Engineer: The target is the FKBP-type PPIase domain of trigger factor from Bacillus mycoides.

Target sequence: GDTAVIDFEGFVDGEAFEGGKGENYSLAIGSGTFIPGFEEQVIGLKSGDSKEVEVSFPEEYHAAELAGKPATFKVTIHEIKTKELP

Starting nanobody: EVQLLESGGGEVQPGGSLRLSCAASGFSVDDNDMSWYRQAPGKQREWVSTIEAFGGIYYAESVKGRFTISRDNAKNTLYLQMSSLRAEDTAVYYCAKPERIFGGPKTSDIDYWGQGTLVTVKP

Analyst: All structures and binding outcomes here are computed, not measured.

Engineer: Numbering each chain sequentially, what happens when the binder takes T to Y at position 50, F to L at position 54 and R to T at position 100?

Analyst: Predicted binding is reduced. In the starting CDR2, T50 hydrogen-bonds to target H62, and F54 rests against target F8, G19, G22 and Y25. In CDR3, R100 hydrogen-bonds to the target backbone at G32 and F34. The candidate has no reliable pose, and the three effects cannot be separated.

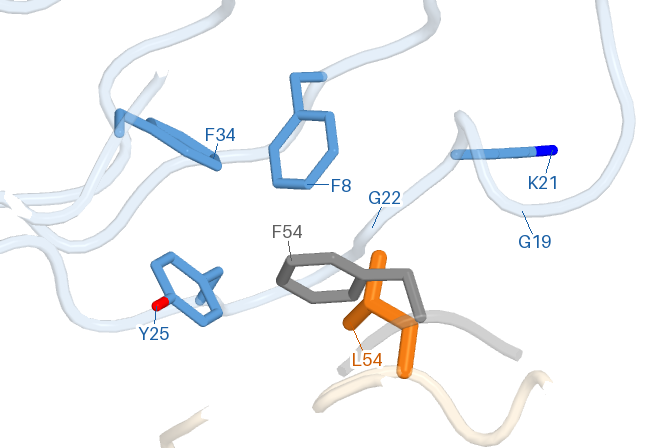
F to L at position 54, old side chain gray and new orange, with target F8, G19 and Y25 in blue. Dashes in these pictures mark polar contacts in a single prediction; some don't hold up in repeat predictions, and the text doesn't count them.

Engineer: What about F to Y at position 102 in CDR3?

Analyst: It ranks worse. Binder F102 sits among target G19, F34, I35, F57, Y61 and F73, a largely hydrophobic pocket. Burying a hydroxyl may be costly with this loop sequence, though the tyrosine cannot be placed confidently.

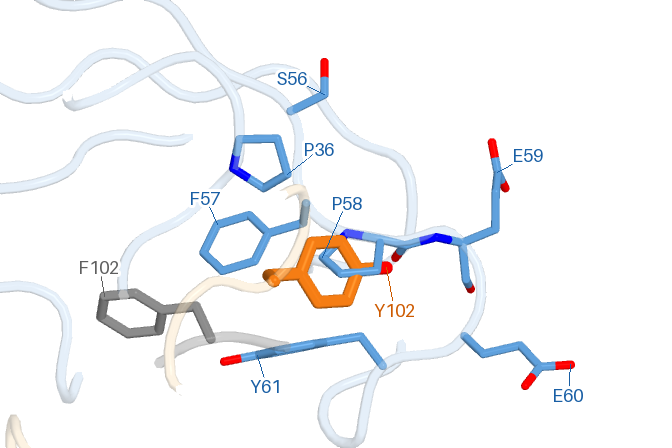
F to Y at position 102, with target P36, F57 and Y61.

Engineer: And E to D at position 52, E to R at position 99 and R to N at position 100?

Analyst: The combination is predicted to be deleterious. In the baseline, binder E52 hydrogen-bonds to target Y61, while binder E99 only grazes target T33. Shorter side chains at 52 and 100 might miss their partners, but there is no trustworthy pose to check.

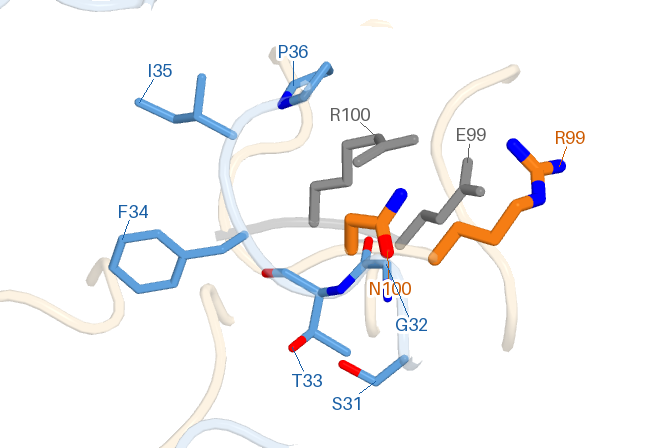
R to N at position 100 and E to R at position 99, with target G32, T33 and F34.

Engineer: Within CDR2, how do E to L at position 52, F to I at position 54 and Y to Q at position 58 fare?

Analyst: Predicted binding is weaker. They remove the binder's carboxylate at 52 and the rings of F54 and Y58, the latter lying against target H62 and A63. Lost aromatic packing is plausible, but the new arrangement is uncertain.

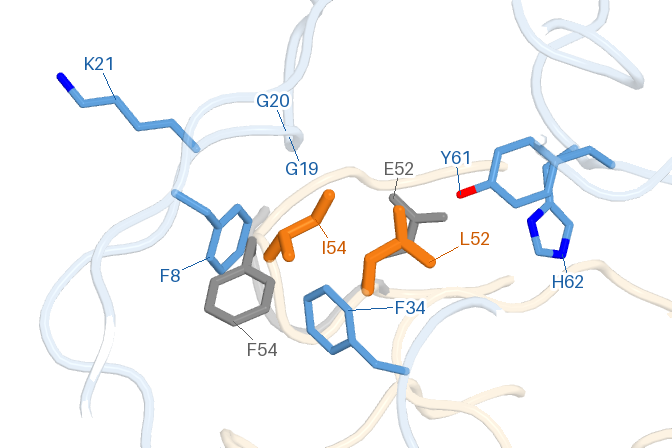
F to I at position 54 and E to L at position 52, with target F8, G19 and Y61.

Engineer: What does G to S at position 104 do?

Analyst: Predicted binding is essentially unchanged, so the start remains the baseline. This CDR3 glycine hardly meets the target. Serine packs against target P58 and E60, but binder P105 loses contact with target Y61, possibly offsetting that gain.

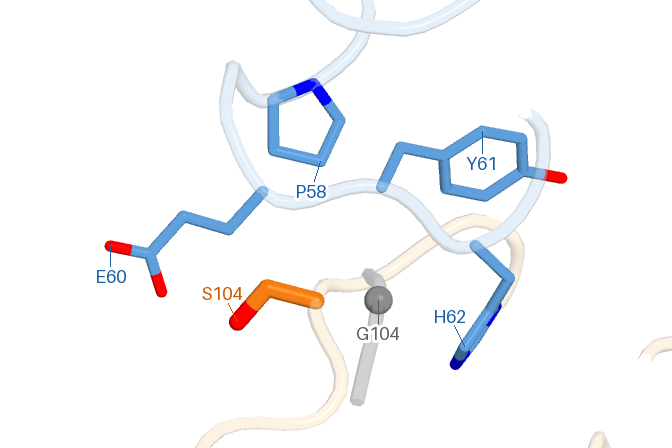
G to S at position 104, with target P58, E60 and Y61.

Engineer: And R to E at position 100?

Analyst: That candidate is inferior by the score. Binder R100 lies against target T33 and P36 besides bonding to the nearby backbone. Glutamate's side chain cannot donate such hydrogen bonds, a likely cost, although no dependable pose emerges.

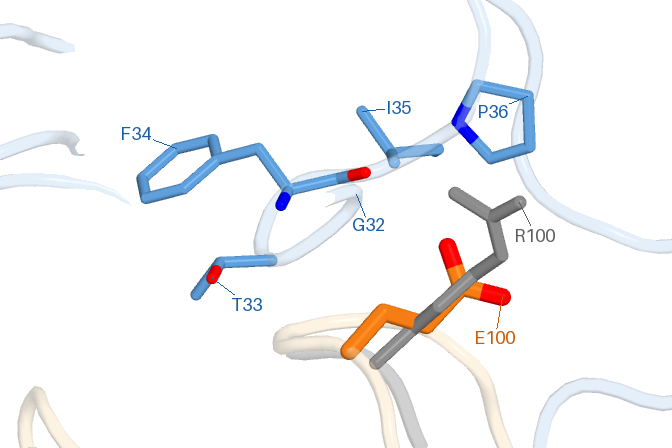
R to E at position 100, with target G32, F34 and P36.

Engineer: How about E to N at position 52?

Analyst: Predicted binding is improved, and this becomes the baseline. Position 52 trades its hydrogen bond with target Y61 for one with the backbone of target G19. Binder Y58 now bonds to and packs against Y61. A neutral amide, able to donate and accept, may suit this exposed backbone better than a carboxylate.

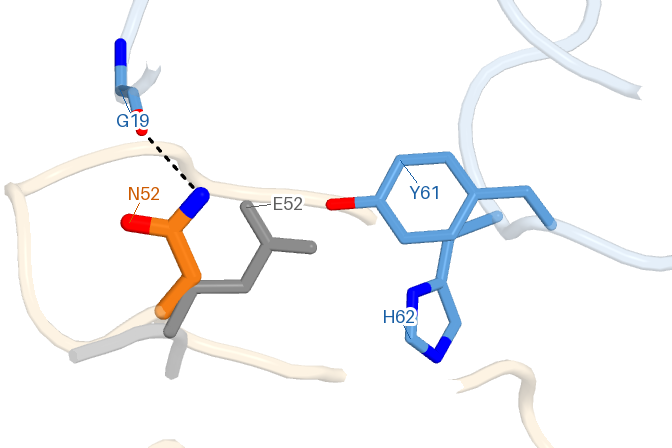
E to N at position 52, with target G19, Y61 and H62.

Engineer: What follows from N to E at position 52, F to Y at position 102 and P to A at position 105?

Analyst: The candidate ranks far worse. It gives up the amide that bonds to target G19, alters the pocket residue and removes the proline ring touching target H62. It cannot be positioned reliably, and this result alone singles out no replacement.

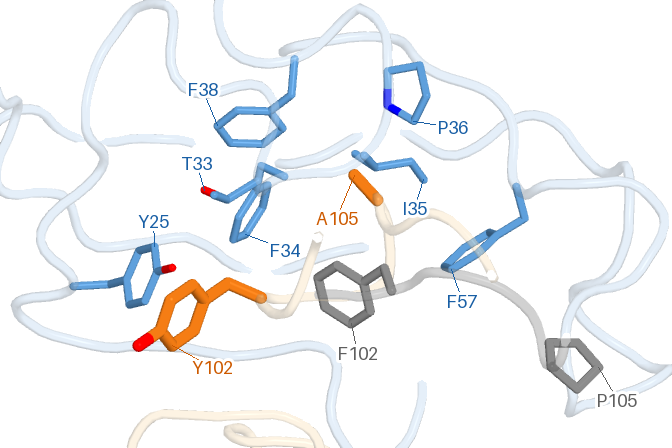
F to Y at position 102 and P to A at position 105, with target F34, I35 and F57.

Engineer: And F to Y at position 102 alone, keeping N52?

Analyst: Predicted binding is much weaker. The baseline's F102 nestles among target F34, I35, F57, Y61 and F73, whereas tyrosine again yields no convincing pose. Binder N52 is evidently not enough to accommodate the hydroxyl.

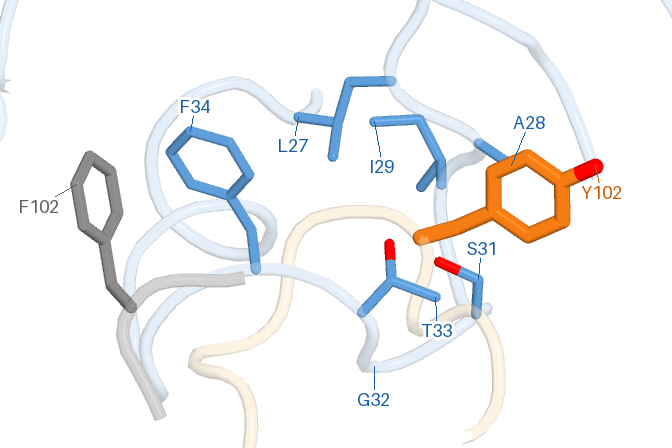
F to Y at position 102, with target G32, T33 and F34.

Engineer: What about F to Y at position 102, G to S at position 104 and P to T at position 105?

Analyst: This ranks better, and all three enter the baseline. Binder Y102 occupies the pocket, touches target F8 and hydrogen-bonds to the backbone of G19. Binder S104 meets target P58, while T105 makes a backbone-to-backbone hydrogen bond with target E60 and packs against Y61 and H62.

Elsewhere, binder I101 gains a backbone bond with target I35, binder Y58 leaves target Y61 for the backbone of E18, and binder T50 loses its bond to target H62. Proline restricts the backbone and lacks an amide hydrogen, so replacing it may let the loop seat tyrosine. That is an inference, since the replacement at 105 is not isolated.

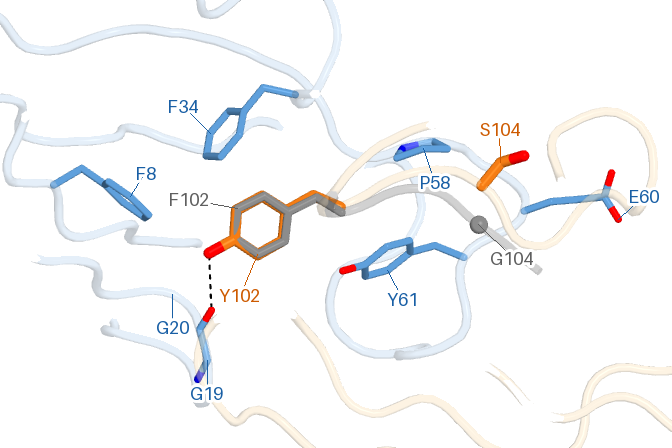
F to Y at position 102 and G to S at position 104, with target F8, G19 and P58.

Engineer: How does Y to R at position 58 fare?

Analyst: It is predicted to be beneficial and is carried forward. Arginine preserves the packing against target H62 and A63, and exchanges tyrosine's bond to the target backbone for salt bridges with E18 and E65. A long, positive side chain appears well matched to these acidic loops.

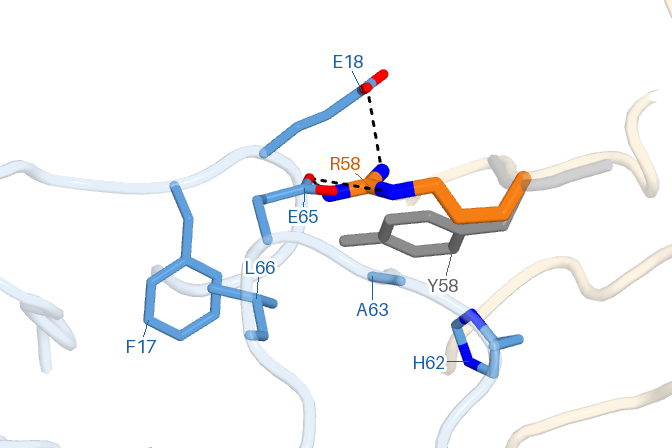
Y to R at position 58, with target E18, H62 and E65.

Engineer: On this baseline, what does N to E at position 52 do?

Analyst: Predicted binding is greatly reduced. Binder N52 both touches and hydrogen-bonds to target G19. Glutamate is longer, lacks the side-chain donor and could repel target E18, though its placement is unresolved.

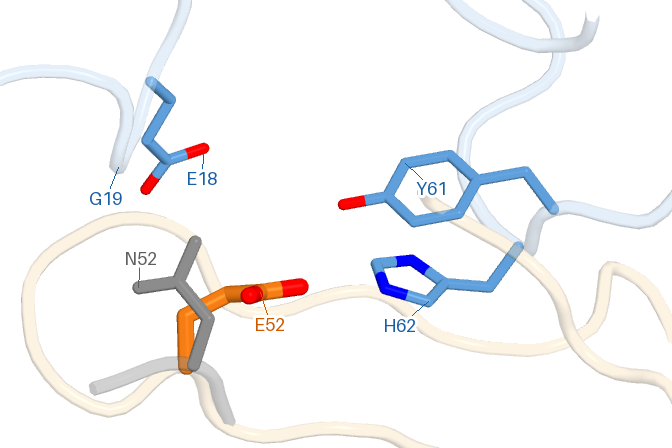
N to E at position 52, with target E18, G19 and Y61.

Engineer: And T to K at position 105?

Analyst: Predicted binding is stronger, so lysine stays. It keeps the backbone-to-backbone bond with target E60 and the contact with H62, while giving up threonine's additional bond to E60 and its packing against Y61. Binder Y102 now touches Y61 instead. Positive charge near E60 may help, but no salt bridge appears, and the contacts do not clearly explain the gain.

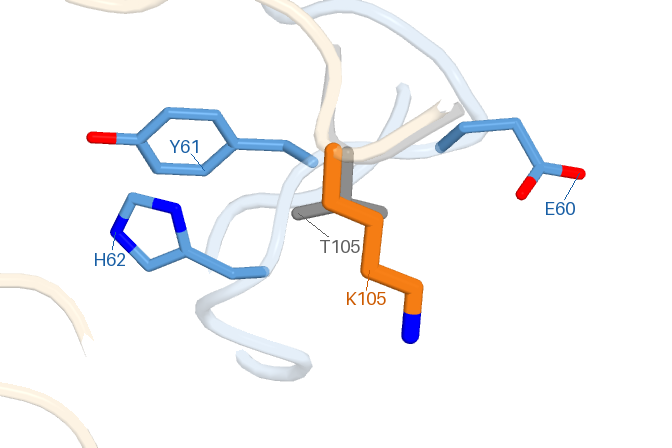
T to K at position 105, with target E60, Y61 and H62.

Engineer: What happens with Y to W at position 102?

Analyst: It is inferior by the score. Tryptophan retains the same pocket contacts and the bond to target G19. However, binder I101 loses target Y25 and its backbone bond with I35, while gaining contact with T33, and binder R100 stops packing against target F34. The larger ring may displace its neighbours.

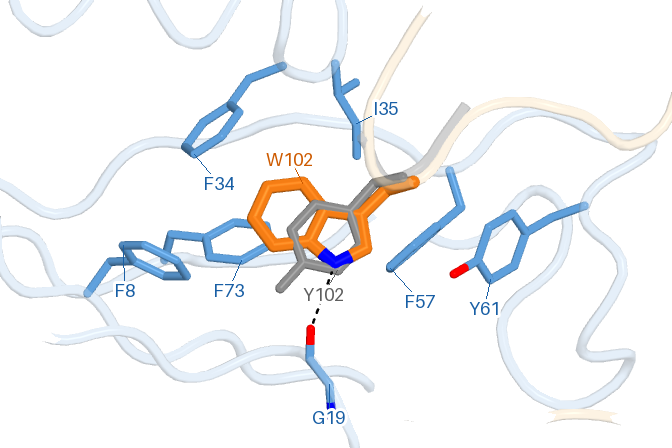
Y to W at position 102, with target F8, F34, F57 and F73.

Engineer: How about R to H at position 100?

Analyst: That ranks worse. Histidine still bonds to the target backbone at G32 and F34, but its packing shifts from G32 and T33 toward I35, with binder I101 picking up T33. Arginine's reach or charge may matter beyond the hydrogen bonds.

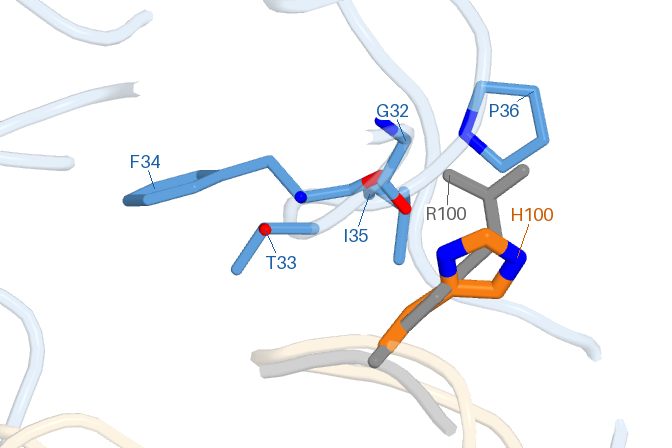
R to H at position 100, with target G32, T33, F34 and I35.

Engineer: And G to H at position 56 in CDR2?

Analyst: It is predicted to be strongly deleterious. Glycine only brushes target E18 and G19, while histidine presses against both. Binder R58 loses its salt bridge to E18, and binder N52 its packing against G19, suggesting that the added bulk crowds out more useful interactions.

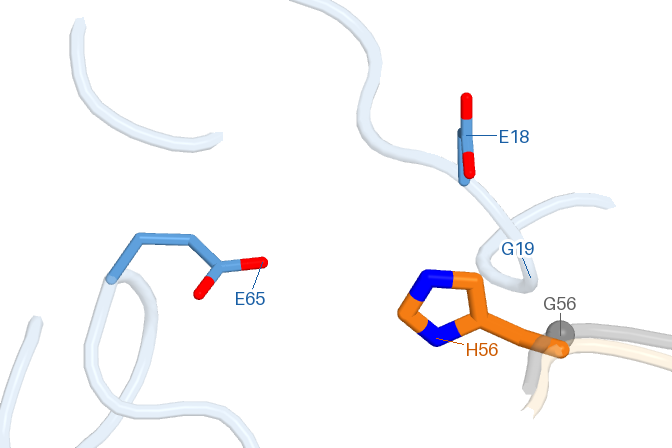
G to H at position 56, with target E18, G19 and E65.

Engineer: What about R to S at position 100, I to E at position 101 and Y to M at position 102?

Analyst: Predicted binding is far weaker. Baseline I101 packs against target Y25 and F34 and pairs its backbone with T33 and I35. The candidate puts charge at that hydrophobic position while removing the arginine and the pocket's aromatic ring. Any of these could contribute, and no credible pose distinguishes them.

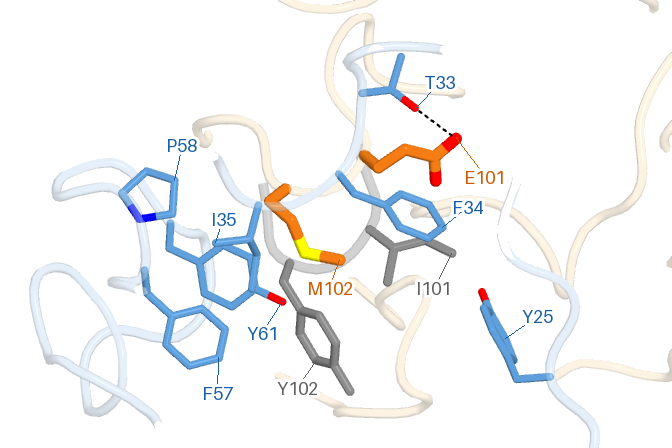
Y to M at position 102 and I to E at position 101, with target Y25, F34 and F57.

Engineer: Which design is best overall?

Analyst: The one carrying N52, R58, Y102, S104 and K105. It ranks far better than the start, with a confidently predicted interface.

Its sequence: EVQLLESGGGEVQPGGSLRLSCAASGFSVDDNDMSWYRQAPGKQREWVSTINAFGGIRYAESVKGRFTISRDNAKNTLYLQMSSLRAEDTAVYYCAKPERIYGSKKTSDIDYWGQGTLVTVKP

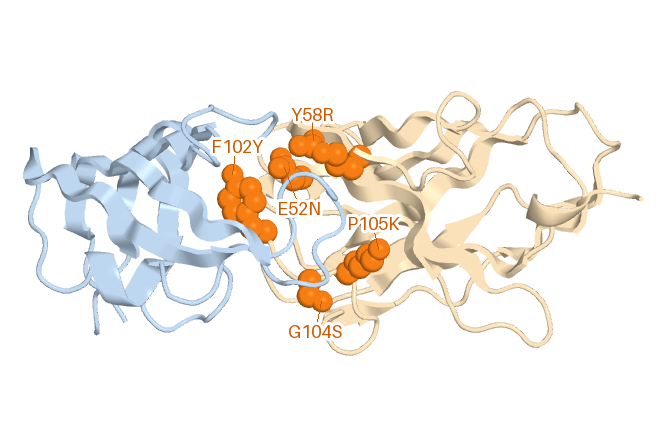
The whole complex, target pale blue and binder pale orange, with side chains that differ from the start as orange spheres.

Engineer: What does this target want from a binder?

Analyst: The predictions favor a CDR3 with arginine at 100 along target G32 to P36, hydrophobic isoleucine at 101 against target Y25 and F34, and an aromatic ring at 102 in the pocket. Tyrosine is favored there only alongside serine at 104 and threonine or, better, lysine at 105, whose backbone bonds to target E60.

In CDR2, they favor a neutral amide at 52 for target G19 and arginine at 58 for target E18 and E65. Binder F54 supplies aromatic packing, while binder T50 and framework W47 rest against target H62.

They disfavor glutamate at 52, glutamate or histidine at 100, histidine's bulk at 56, tryptophan at 102, and tyrosine at 102 without the accompanying loop replacements.